Designing a minibinder against a cupin domain

The binder covered a largely hydrophobic stretch of beta strands and neighbouring loops on a cupin type-2 domain-containing protein from unclassified Candidatus Latescibacteria. The starting design, 67 residues long, laid two helices and an extended segment against this surface. Every structure here was predicted and every binding outcome inferred from those structures; nothing was measured.

Target sequence, possibly one domain of the protein: MRTEGLEANVHLTHIVHSKLHNHKRSAEIYYIVEGSGKIVLGDRTFGICTGSLIYIPKEVPHRGYGDFKALIVCIPRVDSQDEFVVEEAQRE

Starting binder: SFRRIARRFLEAAERMVRRFPDGAPLILDPDGGVYVLPYRPSRAERRRMVRVARQIARAAERDDRFQ

The two are predicted to dock like this:
């Protein structure tokens, strides 16, 4: 749900796999509402479950996978143009 | 419901700030929550997080159409 006038973008999202990406200007917060999985932050991977609160600073690449629903909050608000996919081409 | 989700998020954010005034490492919460904060947010960033969580919770409460 988006509400106008907030300092943040707010999404409620079901994640099985997401692309590795970062934001240049905004931090992002995941709050896990149900389910479980993993979150990749930079080169580290952490287990997450219902109730987990995750803070992701600006410019940190991140990706989630598993089977979970998260409240995702970007602070300050971002346009879709501030999301950058991080490629793993050198792994070929 | 979204109202309940917003309240639980606010409670988690407030608990994190209270327990870790200088920033937080990764910590398992005995109440079943997990704080995954490998990077230390600044004091200003923590205040903004809580302020935004409050804004979200109030927006959910203000709309009489929420269940």
């Amino acid at each position: 749900m988006r509400t106008e006038g907030l300092e943040a973008n707010v999404h409620l999202t079901h994640i099985v796999h997401s692309k590795l990406h970062n934001h240049k200007r905004s931090a992002e917060i995941y709050y896990i509402v149900e389910g479980s999985g993993k979150i990749v932050l930079g080169d580290r991977t952490f287990g997450i479950c219902t109730g987990s609160l995750i803070y992701i600073p600006k410019e940190v690449p991140h990706r989630g996978y598993g089977d979970f629903k998260a409240l995702i909050v970007c602070i300050p608000r971002v346009d879709s143009q501030d999301e950058f996919v991080v490629e793993e081409a050198q792994r070929e | 419901s979204f109202r309940r989700i917003a309240r639980r998020f606010l409670e988690a954010a407030e608990r994190m700030v209270r327990r870790f005034p200088d920033g937080a490492p990764l910590i398992l919460d005995p109440d079943g929550g997990v704080y995954v904060l490998p990077y230390r947010p600044s004091r200003a960033e923590r205040r903004r997080m809580v302020r935004v969580a409050r804004q979200i919770a109030r927006a959910a409460e203000r709309d009489d159409r929420f269940q």

Each candidate carried a few swaps, all in the binder, and was compared with the baseline, the best design up to that point.

Candidate 1. With P41A/I56V, predicted binding came out about equal to the baseline. The binder's A41 lay against target Y55 as the proline had. In the second helix, isoleucine 56 had rested on target V10 and V73, while the shorter valine only grazed L6 and V10. The binder also shifted, and its L28 replaced its V34 as backbone partner to target L53, which may have offset the looser packing. The starting design remained the baseline.

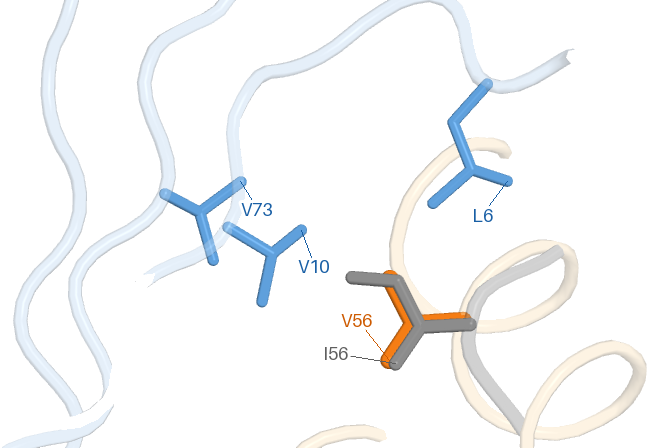
Binder swap I56V near target L6, V10 and V73, with the old side chain gray, the new one orange and target residues blue. The close-ups each come from a single predicted structure, whose polar contacts are dashed; the discussion ignores those that don't recur across predictions.

Candidate 2. For L37I/E45K, the prediction was no change in affinity. Isoleucine at loop position 37 settled against target Y55, which leucine had only brushed. Lysine at 45 gave up the glutamate's hydrogen bond to that same tyrosine. Either the effects cancelled or neither mattered much, and the swaps were dropped.

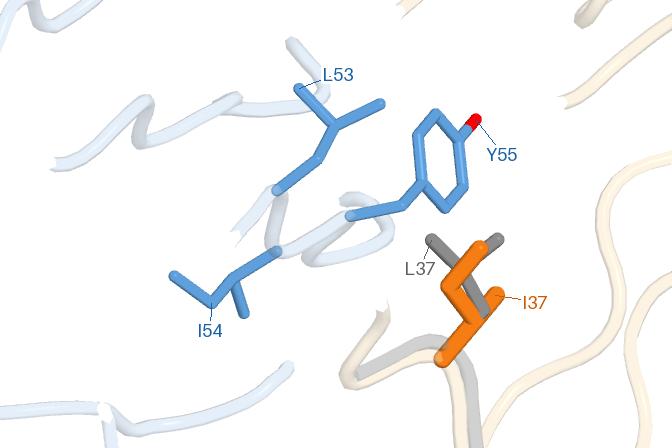
Binder swap L37I beside target L53, I54 and Y55.

Candidate 3. In the V36S/Q55R variant, modelled binding strength held steady. The binder's V36 had leaned on target F46 and I54 and made backbone hydrogen bonds with L53 and Y55; the small, polar serine kept none of this. However, the binder moved, and its L26 took over the backbone bond to target Y55, suggesting a second way to grip this strand. Arginine at 55 exchanged a hydrogen bond to target E7 for one to the backbone of G5. The baseline stayed.

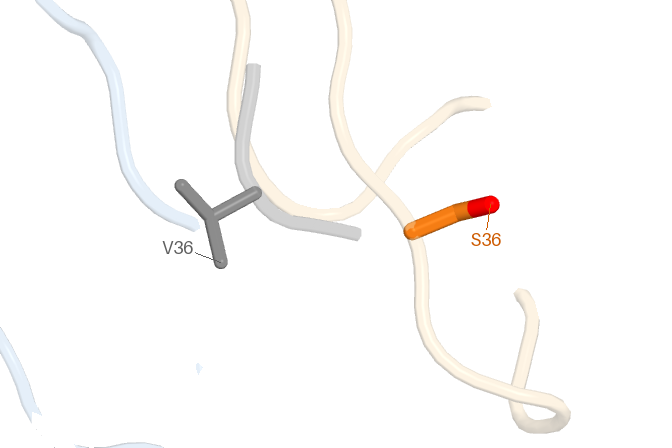
Binder swap V36S, with the old binder laid onto the new pose and no target residue close enough to draw.

Candidate 4. Assessed as a pair, F9V/E45L underperformed the baseline in the prediction. The binder's F9, in the first helix, had spread its ring across target I29, Y31, L53, L71 and V73. Valine reached only Y31 and L71, and as the binder shifted, its I5 lost target L12 and L71. Leucine at 45 replaced the hydrogen bond to target Y55 with nonpolar contact. Since candidate 2 had lost that bond without a net penalty, the underfilled hydrophobic patch was the likelier cause. Both swaps were discarded.

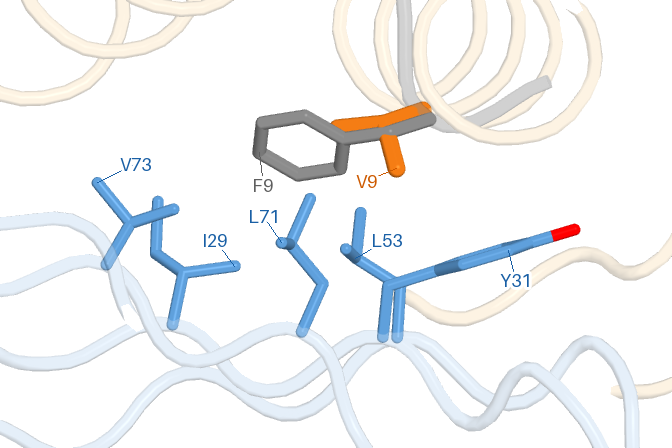
Binder swap F9V among target I29, Y31, L53, L71 and V73.

Candidate 5. Introducing I5F/R48S left predicted binding intact. Phenylalanine at 5 kept the isoleucine's contacts with target L12 and V33 but not L71, so the extra bulk reached nothing new. Serine at 48 was too short to lie along target I75 as the arginine had. Neither swap was kept.

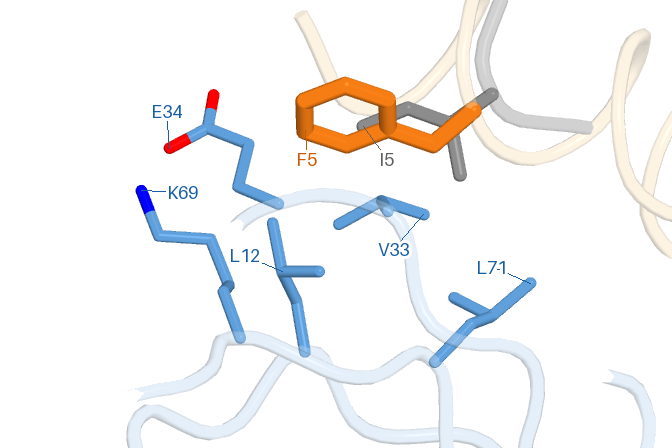
Binder swap I5F near target L12, V33 and L71.

Candidate 6. With R8Q/V36L, computed binding roughly matched the baseline. Glutamine at 8 rested on target Y31 as arginine had, suggesting that this contact needed no charge. Leucine at 36, although hydrophobic like valine, lost steady contact with the target. Again the binder shifted, its L26 bonding to the backbone of target Y55 and its I27 meeting target L41. The baseline was unchanged.

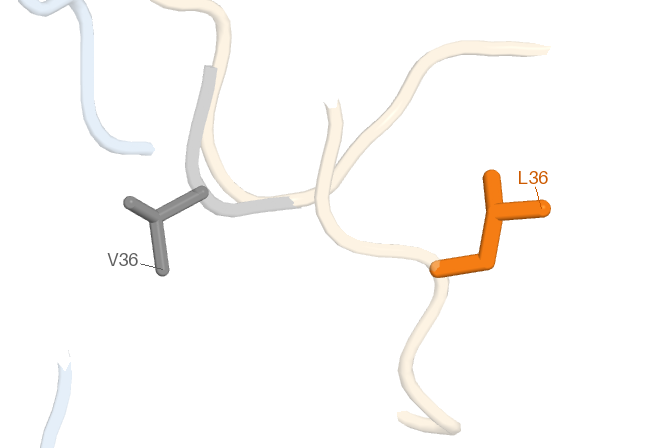
Binder swap V36L, with the old binder superimposed on the new pose and no target residue near enough to show.

Candidate 7. R48V/F66I brought no change in predicted affinity. Valine at 48 still touched target I75, a nonpolar contact that an arginine's hydrocarbon stem or a short branched side chain could each supply. Near the binder's C-terminus, isoleucine at 66 lost the phenylalanine's contact with target M1, apparently at little cost. Neither swap was carried forward.

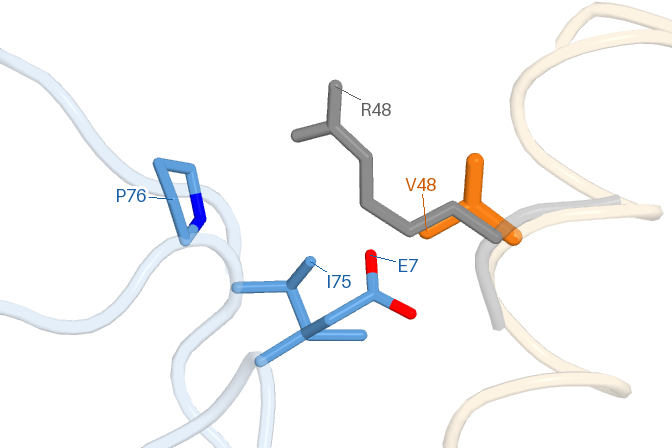
Binder swap R48V near target E7, I75 and P76.

Candidate 8. For the V34I/Y39D/R51S variant, the expected strength of binding persisted. Aspartate at 39 only grazed target P57, where tyrosine had covered P57 and V60, and serine at 51 lost the salt bridge to target E7. Isoleucine at 34 moved from target S52 and L53 to F46. In the shifted pose, binder I27 met target I54 and binder L28 bonded to the backbone of target L53, perhaps making up the losses. The baseline stayed.

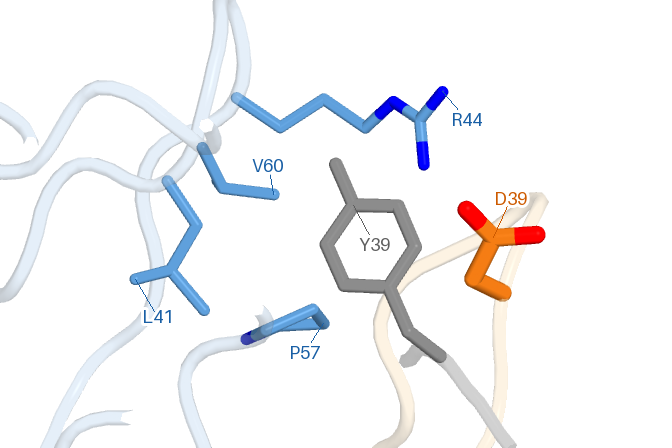
Binder swap Y39D near target L41, R44, P57 and V60.

Candidate 9. Carrying E45Y/R48N, the binder was predicted to perform like the baseline. Tyrosine at 45 lay against target Y55 in place of the glutamate's hydrogen bond, and asparagine at 48 retained contact with target I75. The pose shifted once more, bringing binder L26 and I27 into new contacts. These second-helix positions seemed tolerant of varied chemistry, but the swaps were not kept.

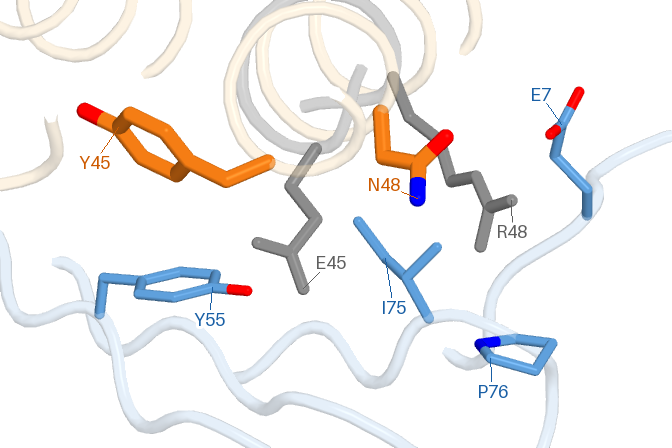
Binder swaps R48N and E45Y near target E7, Y55, I75 and P76.

Candidate 10. Introducing R46L/R51E raised predicted binding. Binder position 46 made no steady target contact before or after, and glutamate at 51 forfeited the salt bridge to target E7, so the swapped residues' own contacts did not explain the gain. The binder shifted: its V34 lost the backbone bond to target L53, while its L26 bonded to the backbone of Y55 and touched L41. Similar shifts had earlier brought no gain, leaving the cause uncertain. This design became the baseline.

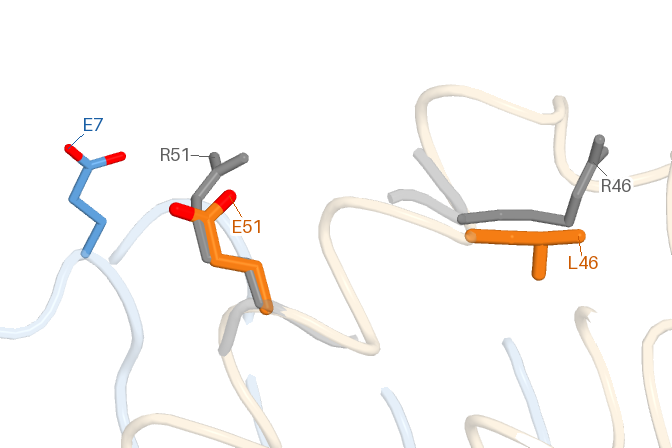
Binder swaps R51E and R46L, shown with target E7.

Candidate 11. With D29L/E51R, modelled binding came out about level with the new baseline. Arginine at 51 restored the salt bridge to target E7. Leucine at 29, in the binder's first strand, could not make the aspartate's hydrogen bond to target S52 and hardly reached the surface. One polar contact may have paid for the other, and the swaps were set aside.

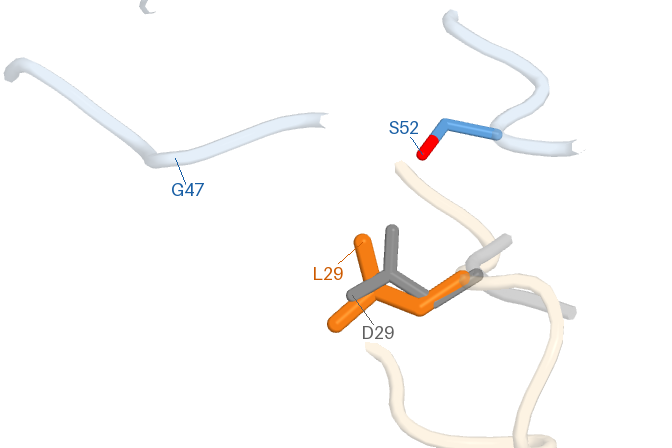
Binder swap D29L beside target G47 and S52.

Candidate 12. For V36P/P41V/E51R, the prediction was a gain of affinity. Proline at 36 lost the valine's contact with target F46, but its binder neighbours Y35 and L37 closed onto that ring, possibly because proline restricted the loop's shape. Valine at 41 stayed against target Y55, and arginine at 51 re-formed the salt bridge to target E7. E51R had not sufficed alongside D29L, and no swap could be credited alone. All three entered the baseline.

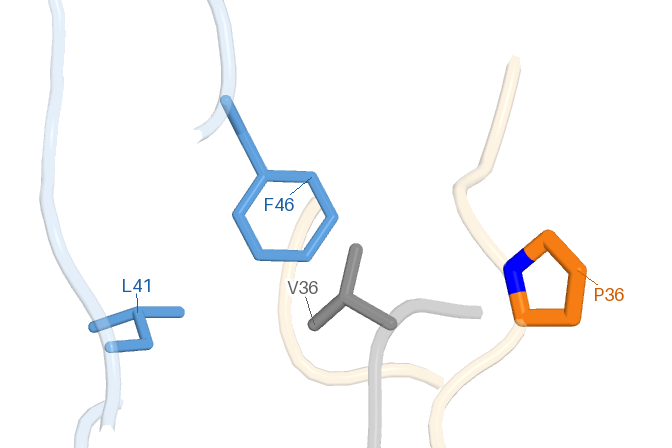
Binder swap V36P near target L41 and F46.

Candidate 13. In the I27V/F66Y variant, predicted binding strength was maintained. Valine at 27 kept the isoleucine's hold on target F46 and I54 but fell short of L41. The more polar tyrosine at 66 left target M1, another sign that this contact was dispensable. Candidate 12 remained the baseline.

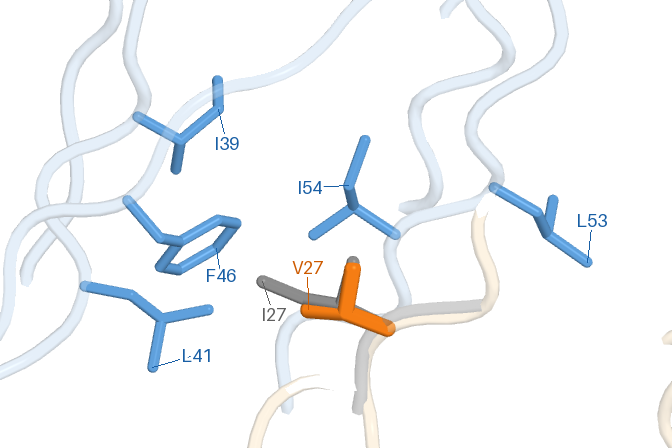
Binder swap I27V among target I39, L41, F46, L53 and I54.

Candidate 14. With Y35F/V41F in place, the binder fell far below the baseline in the prediction. Phenylalanine at 35 touched target F46 just as tyrosine had. Phenylalanine at 41 kept target Y55 and added P57, while binder E45 lost its contact with Y55. These changes hardly explained so large a drop, although a bulky ring at 41 may have crowded the loop, or the hydroxyl at 35 may have mattered. Both swaps were discarded.

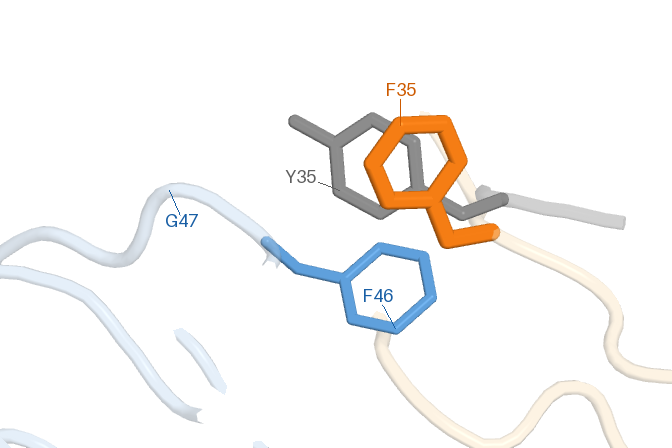
Binder swap Y35F beside target F46 and G47.

Candidate 15. Introducing V41W/V52E sharply lowered predicted binding. The binder's V52 had sat against target E7 and I75; glutamate there put a negative charge next to E7, which also lost its salt bridge to binder R51 and its hydrogen bond to binder Q55. Tryptophan at 41 reached target I29 as well as Y55. Charge repulsion was a plausible cause, but a large aromatic at 41 had again accompanied a steep fall, so the blame could not be divided. The baseline stayed.

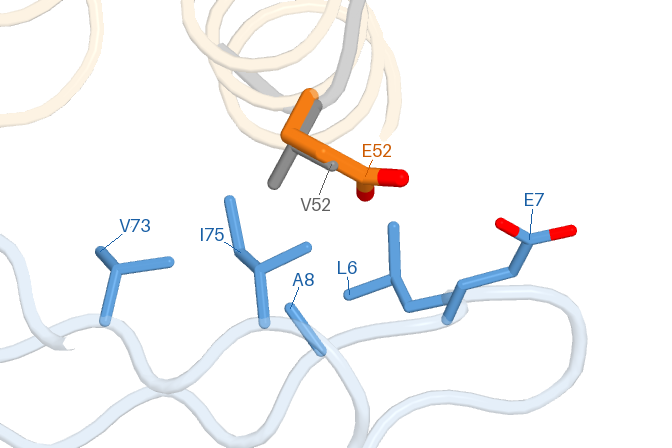
Binder swap V52E near target L6, E7, A8, V73 and I75.

Candidate 16. With L26H/D29N, predicted binding came out stronger than the baseline. Histidine at 26 kept the leucine's backbone bond to target Y55 and its contact with P57, and also lay against Y55. Aspartate at 29 had only brushed target S52 in this baseline, whereas asparagine hydrogen-bonded to S52 and to the backbone of G47. An amide can donate hydrogen bonds as well as accept them, which may have suited this spot. Binder R8 also gained a bond to the backbone of target V33. The swaps were kept together, their separate contributions unknown.

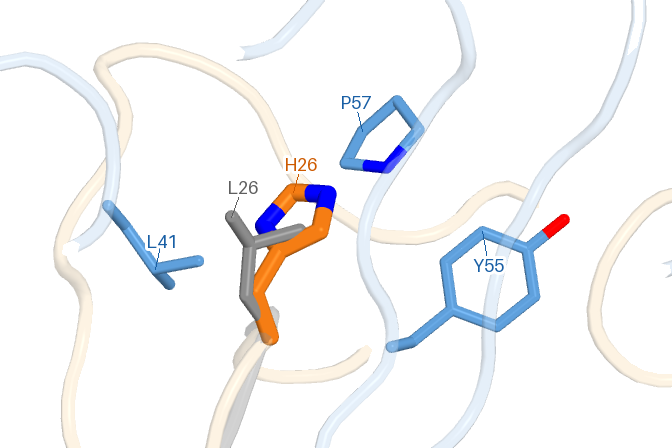
Binder swap L26H near target L41, Y55 and P57.

Candidate 16 was the best design overall, with a confidently modelled interface and predicted binding far stronger than the starting design's. It carried L26H/D29N/V36P/P41V/R46L, position 51 having returned to arginine.

Final binder: SFRRIARRFLEAAERMVRRFPDGAPHILNPDGGVYPLPYRVSRAELRRMVRVARQIARAAERDDRFQ

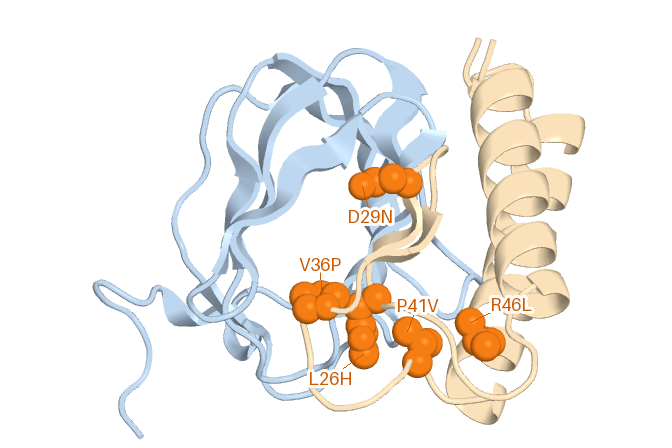
The final complex, with the target pale blue, the binder pale orange and side chains that differ from the start as orange spheres.

Taken together, the predictions favored hydrophobic cover for the target's strands. A large aromatic at binder position 9 spanned target I29, Y31, L53, L71 and V73, supported by nonpolar residues at binder positions 2, 5, 49 and 56. They also favored backbone pairing of binder positions 26 and 28 with target Y55 and L53, with a branched hydrophobic residue at 27 against target F46 and I54. The best design combined histidine at 26 and asparagine at 29 with proline at 36 and a compact valine at 41.

Near target E7, the predictions favored a nonpolar residue at binder position 52. Arginine at 51 offered a salt bridge but was not essential, and binder positions 45, 48 and 66 accepted varied side chains. The changes to avoid, each seen only alongside another swap, were a small residue at binder position 9, a bulky aromatic at 41, a negative charge at 52 and possibly the loss of the tyrosine hydroxyl at 35.